User: How can a binder grip a site where greasy side chains lie among charged groups and exposed backbone? That is the problem a nanobody faces on ICEBs1 excisionase from Bacillota.

The target, possibly one domain of the protein: MSRDRKIVNIDRKEDELSQITMLNAKDVQKILQVSQAKAYEIIRSLNMELKEKGFYVLQGKINKDYFEERFYGKG

The starting nanobody: QVQLQESGGGLVQAGGSLRLSCAASERISSFKTMGWFRQGPGKEREFAAAIIIDFGVPYYADSVKGRFTISRDNDKNTVYLQMNSLKPDDTAVYYCAAARRTIPGGNQTVSDFDYWGQGTQVTVSS

This is the structural model for those sequences.
Amino acid sequence: MSRDRKIVNIDRKEDELSQITMLNAKDVQKILQVSQAKAYEIIRSLNMELKEKGFYVLQGKINKDYFEERFYGKG
Amino acid sequence: QVQLQESGGGLVQAGGSLRLSCAASERISSFKTMGWFRQGPGKEREFAAAIIIDFGVPYYADSVKGRFTISRDNDKNTVYLQMNSLKPDDTAVYYCAAARRTIPGGNQTVSDFDYWGQGTQVTVSS
């Protein structure tokens, strides 16, 4: 998968004032205490869910807010 | 009221296998983490295995890695513990546990979990 797709903010507030934080596989490994292979699997699964909702995704990275929602619920 | 019911315990010879089941009174997807603890004779309840329900991410205590496999079936509302290559030291009451938060790592503790089953006895004879 190419990384040429543009990241979009999944929050529909004003985008020019929004900050987008992405987690990479190393971040997911640390947070969930999993192998690198499992971290990429989780990122791929989460990105598949975002693509089904109509968002663009970056290969190998996951929107931090979405990750937290799926694993911890919104805070 | 959340209820967790274990089944599948029993007597087995060393080297044998058993599969424990934990049925929940509500959808297991309402929990973030489910797992198994065990309490041997005269010992404290200790962590054996846990799974993050949404993605099936498993964690194991060092003492059971490679021999035990935790899994879940959302359709049957059940978490399983497949126990292979059983040893006498695996003799314990096995408790199912659940929490509504994600608990990663292989060193989980009793205080991390809010809901508990009543336990099922596993006895491994030599």
């Amino acid at each position: 998968m190419s990384r040429d797709r543009k990241i979009v903010n999944i929050d529909r507030k004003e985008d020019e004032l929004s900050q987008i934080t992405m987690l990479n596989a190393k971040d997911v490994q640390k947070i969930l205490q999993v192998s690198q292979a499992k971290a990429y699997e989780i990122i791929r699964s989460l990105n598949m869910e975002l693509k089904e909702k109509g968002f663009y995704v970056l290969q190998g990275k996951i929107n931090k807010d979405y990750f937290e929602e799926r694993f911890y619920g919104k805070g | 009221q959340v209820q967790l019911q274990e089944s599948g315990g029993g007597l087995v010879q060393a080297g044998g296998s058993l599969r424990l089941s934990c049925a929940a009174s509500e959808r297991i997807s309402s929990f973030k983490t489910m797992g198994w603890f065990r309490q041997g004779p005269g010992k404290e309840r200790e962590f054996a295995a846990a799974i993050i329900i949404d993605f099936g991410v498993p964690y194991y205590a060092d003492s059971v890695k490679g021999r035990f496999t935790i899994s879940r079936d959302n359709d049957k509302n059940t978490v399983y513990l497949q126990m292979n290559s059983l040893k006498p030291d695996d003799t314990a009451v096995y408790y199912c546990a659940a929490a509504r938060r994600t608990i990663p790592g292989g060193n989980q503790t009793v205080s991390d979990f809010d809901y508990w089953g009543q336990g099922t006895q596993v006895t491994v004879s030599s």

Advisor: It has to cover nonpolar surface without stranding polar groups away from water. The structures and binding effects here are all predictions, and none is measured. Numbering is sequential along each chain, with no antibody scheme.

Initially, the binder's CDR2 loop meets target L32, Q33, V34, I42, S45, L46, R70 and F71. CDR3 lies against target L32, F71 and Y72, while binder K32 in CDR1 hydrogen-bonds to the backbone of target R70.

User: Would I52W leave the nanobody binding any differently from the starting design?

Advisor: Yes, more weakly, by prediction. Binder I52 in CDR2 rests on target F71, and the tryptophan variant has no reliable placement. The bigger ring may not fit there. I52 stays.

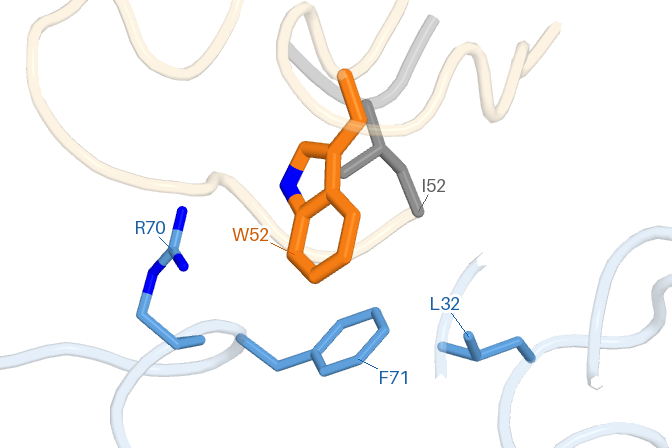
I52W is shown near target L32, R70 and F71, with the old side chain gray, the new one orange and target residues blue. Each close-up shows one of several predicted models, with close polar atoms joined by dashes; the text follows the consensus of the predictions, so the two can differ.

User: Is the Y59V variant worse at binding than the running best?

Advisor: Yes, it is predicted to be worse. Binder Y59 in CDR2 lies across target L32, Q33 and V34 and hydrogen-bonds to the L32 backbone. The variant's pose is uncertain, but valine lacks both the ring and the hydroxyl, a likely reason. Y59 stays.

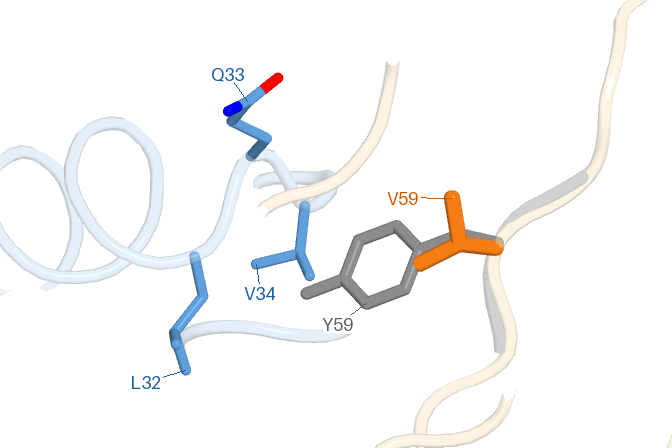
Y59V is overlaid on the earlier pose beside target L32, Q33 and V34.

User: Would V57I/G106S bind better or worse than the running best?

Advisor: Far better, as modelled. In CDR2, binder V57 touches target I42, whereas I57, one carbon larger, also reaches F71. In CDR3, G106 has no steady contact and S106 only grazes target Q33. Binder K32 loses its bond to target R70, and binder F55 leaves target S45. Fuller hydrophobic packing at 57 is a plausible cause, though this trial cannot separate the substitutions. Both enter the running best.

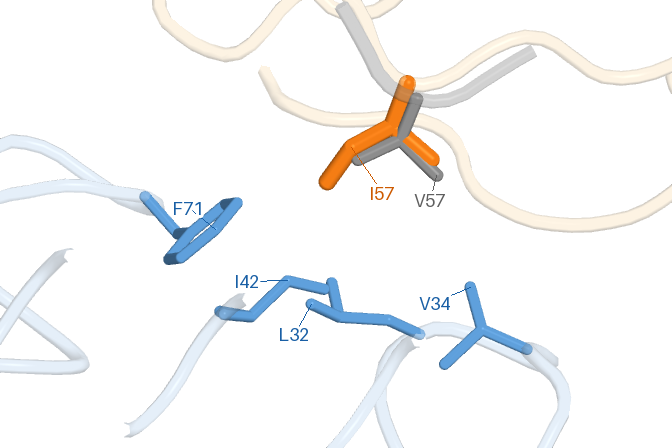
V57I is shown with target L32, V34, I42 and F71.

User: Would T102W/G105T hurt the binder's grip?

Advisor: Yes, predicted binding weakens greatly. In CDR3, T102 hydrogen-bonds to the backbone of target F71 and sits against F71 and Y72, while G105 brushes target L32 and Q33. No dependable pose emerges for the variant. Added bulk or lost glycine flexibility could be responsible, and neither substitution is kept.

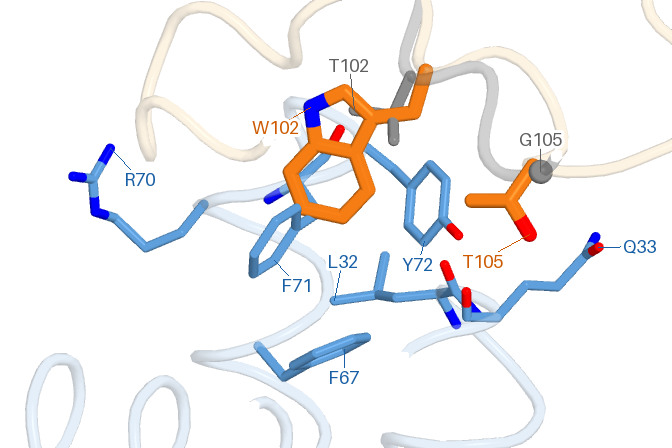
T102W/G105T is overlaid on the earlier pose near target L32, Q33, F71 and Y72.

User: What happens to binding if we go with I57F?

Advisor: It is expected to get much weaker. Binder I57 spans target I42 and F71, and with phenylalanine the binding mode is unclear. Both side chains are hydrophobic, so size and shape appear to matter here. I57 stays.

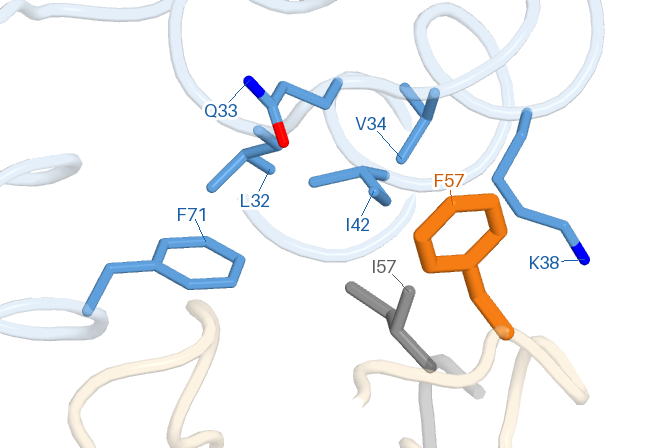
I57F is shown with target V34, K38, I42 and F71.

User: Would D54L make any difference to binding?

Advisor: Yes, computed binding is far stronger. Binder D54 in CDR2 forms a salt bridge with target R70, while L54 packs against both R70 and F71. Neighbouring F55 gives up target R70 and gains S45 and E49. Charged groups are costly to strip of water, and arginine has a nonpolar stem, so hydrophobic contact may be worth more here than the ion pair. L54 joins the running best.

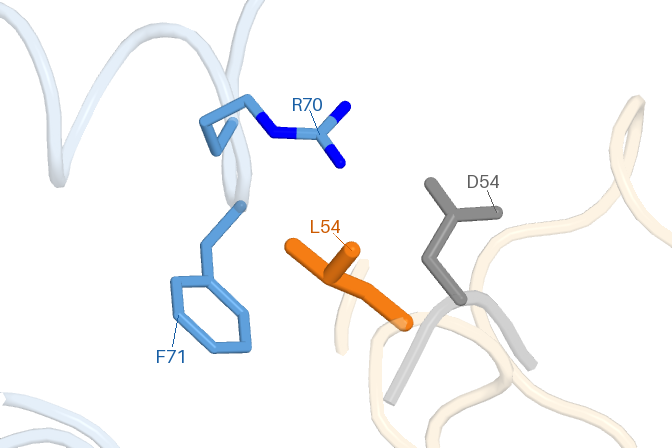
D54L is shown with target R70 and F71.

User: Is L54P/P104V worse at binding than the running best?

Advisor: Yes, far worse in the prediction. Binder P54 only skims target R70 and loses F71, while binder F55 returns to R70. In CDR3, P104 touches target L32, and V104 adds Q33. The lost packing at 54 may outweigh that gain, but either substitution could also reshape its loop. Both are dropped.

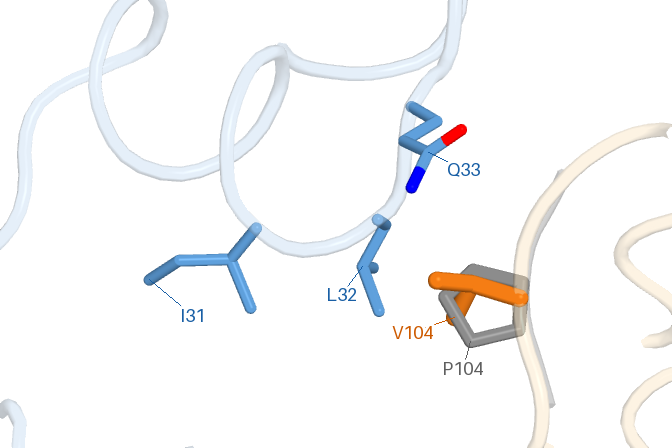
P104V is shown with target I31, L32 and Q33.

User: Would L54Q/I57M bind better or worse?

Advisor: Much worse, as computed. Binder L54 and I57 both lean on target F71, and the variant's contacts cannot be trusted. Glutamine brings polarity and methionine a longer, floppier chain, and either might disturb that packing. The running best stands.

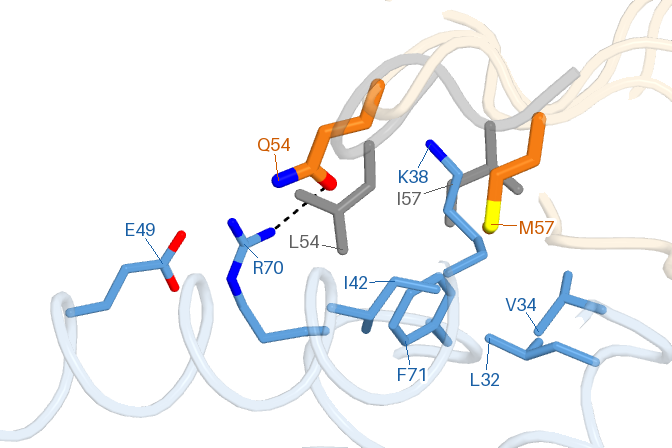
L54Q/I57M is shown with target I42, E49, R70 and F71.

User: Would P104W hurt the grip on the target?

Advisor: Yes, the modelled grip weakens sharply. Binder P104 rests against target L32, and the variant finds no convincing pose. Tryptophan may crowd the site, or CDR3 may need proline's stiffness. P104 stays.

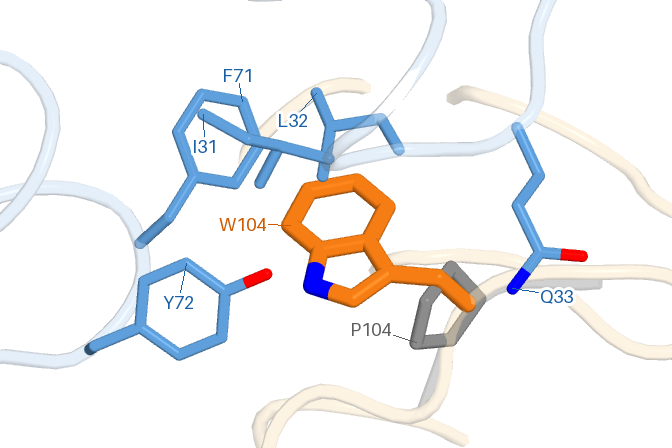
P104W is overlaid on the earlier pose near target I31, L32, Q33 and Y72.

User: What happens to binding with I57Q/Y59A?

Advisor: Predicted binding falls steeply. Binder I57 covers target I42 and F71, while Y59 covers target L32 and V34 and bonds to the L32 backbone. The new arrangement is unresolved. A polar group at 57, the missing ring at 59, or both could explain the loss, and neither substitution is kept.

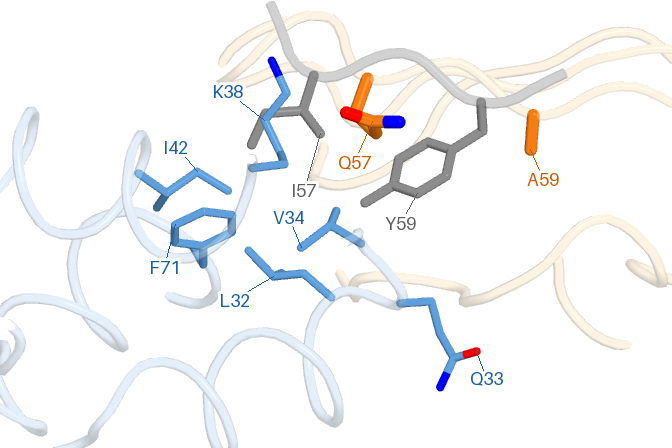
I57Q/Y59A is shown with target L32, V34, I42 and F71.

User: Would L54I/I57W bind any differently from the running best?

Advisor: Yes, it is predicted to bind far more weakly. Binder L54 and I57 together cover target I42, R70 and F71, and the variant cannot be placed with confidence. An oversized ring at 57 would echo I57F, but isoleucine's different branching at 54 may matter too. Both are dropped.

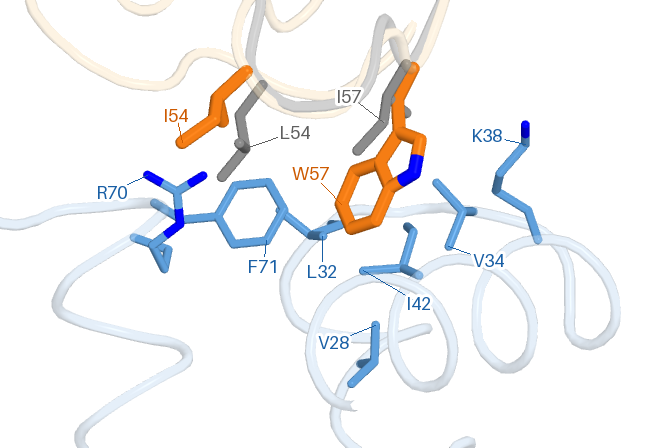
L54I/I57W is overlaid on the earlier pose near target V34, I42, R70 and F71.

User: Is K32S/I52Y worse at binding?

Advisor: Yes, much worse, as modelled. In the running best, binder K32 hydrogen-bonds to the backbone of target G73, and I52 meets target F71. The variant's contacts are uncertain. Serine may fall short of that backbone, and tyrosine may fit poorly, as tryptophan seems to. Neither carries forward.

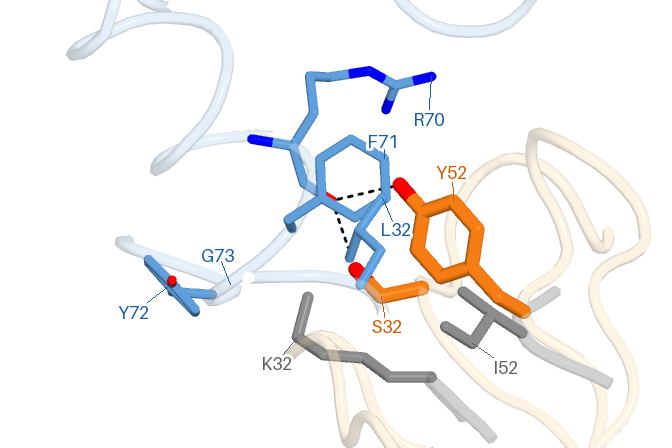
K32S/I52Y is shown with target R70, F71, Y72 and G73.

User: Would I57P bind the target better or worse?

Advisor: Far worse, by prediction, with no trustworthy pose. Proline probably cannot reproduce the reach of binder I57 to target I42 and F71, and its ring may distort the CDR2 backbone. I57 stays.

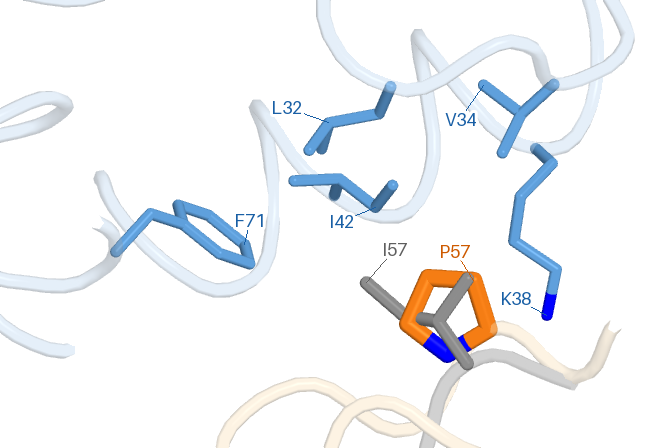
I57P is overlaid on the earlier pose near target V34, I42 and F71.

User: Would G56A/T102V hurt the binder's grip?

Advisor: No, binding is expected to hold steady. Binder position 56 in CDR2 makes no lasting contact either way. V102 loses threonine's hydrogen bond to the target F71 backbone but still nestles against F71 and Y72, and binder F55 loses target E49. Valine resembles threonine in shape, so fit may matter more than that bond. With no clear gain, the running best stands.

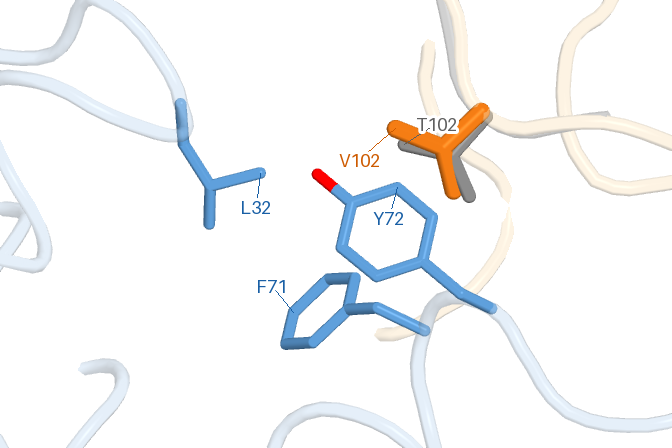
T102V is shown with target L32, F71 and Y72.

User: What happens if we go with L54V/Y59K?

Advisor: Computed binding gets much weaker, and the pose is in doubt. Valine may be too short to match binder L54 against target R70 and F71. Lysine puts a charge where binder Y59 covers nonpolar target L32 and V34. Either could be costly, and neither is kept.

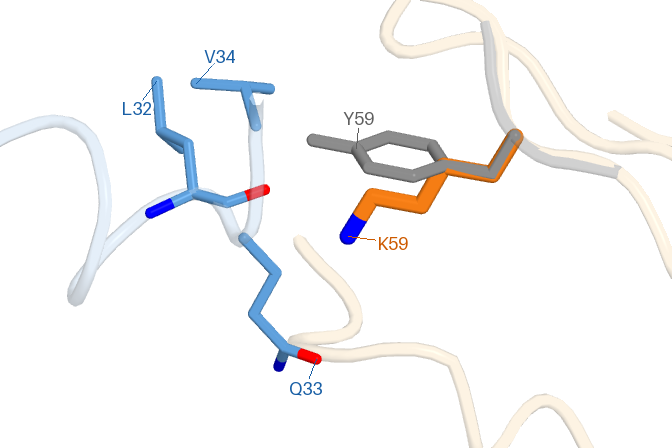
Y59K is overlaid on the earlier pose beside target L32, Q33 and V34.

User: Would I57V/T102M change how the nanobody binds?

Advisor: Yes, it binds far more weakly in the prediction. Binder V57 keeps target I42 but loses F71. M102 keeps target F71 and Y72 and adds L32, but lacks the backbone hydrogen bond, and binder F55 gains target I42. The result fits the idea that reaching F71 from 57 matters, although methionine may carry its own cost. Both are dropped.

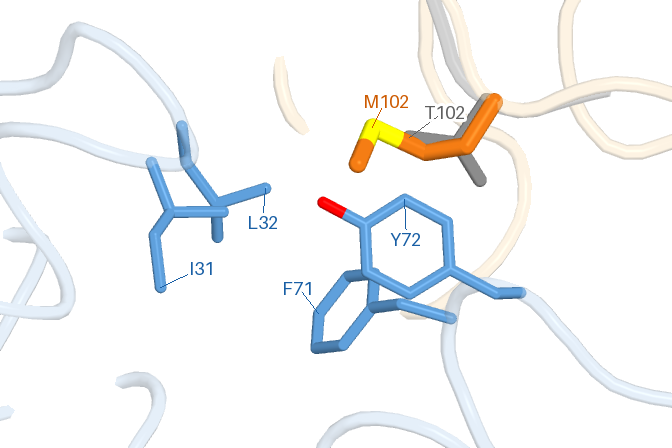
T102M is shown with target I31, L32, F71 and Y72.

User: Which design is best overall?

Advisor: The one carrying D54L/V57I/G106S. It is predicted to bind far better than the start, with a confidently modelled interface.

Its sequence: QVQLQESGGGLVQAGGSLRLSCAASERISSFKTMGWFRQGPGKEREFAAAIIILFGIPYYADSVKGRFTISRDNDKNTVYLQMNSLKPDDTAVYYCAAARRTIPGSNQTVSDFDYWGQGTQVTVSS

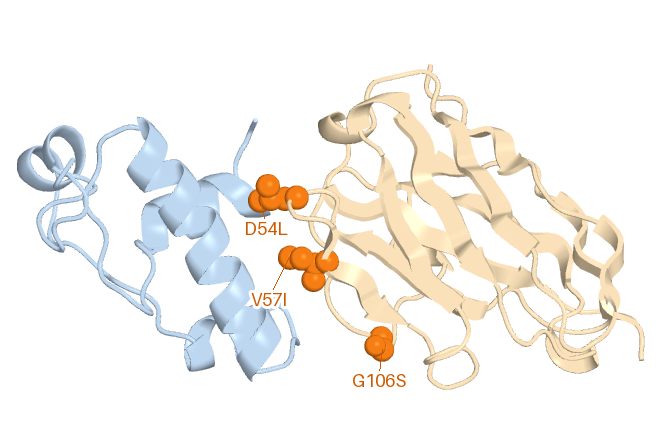
The whole final complex shows the target in pale blue, the binder in pale orange and the side chains changed by D54L/V57I/G106S as orange spheres.

User: What does this target want from a binder?

Advisor: The predictions favor medium-sized aliphatic side chains gathered around target F71: binder I52, L54, which also covers target R70, and I57, which also covers target I42. Leucine beats aspartate at 54 despite the lost salt bridge.

Aromatic residues flank that cluster. Binder Y59 supplies packing and a backbone hydrogen bond at target L32, and F55, never substituted, lies across target S45, L46, E49 and F71. In CDR3, the predictions favor a compact threonine or valine at 102 and keeping P104. The separate contributions of binder K32 and S106 remain unknown.

They argue against tryptophan at 52 or 104, phenylalanine or proline at 57, and valine at 59. Polar or shorter replacements for L54 and I57, and bulky ones for T102, also look unfavorable, though that evidence comes mostly from paired substitutions.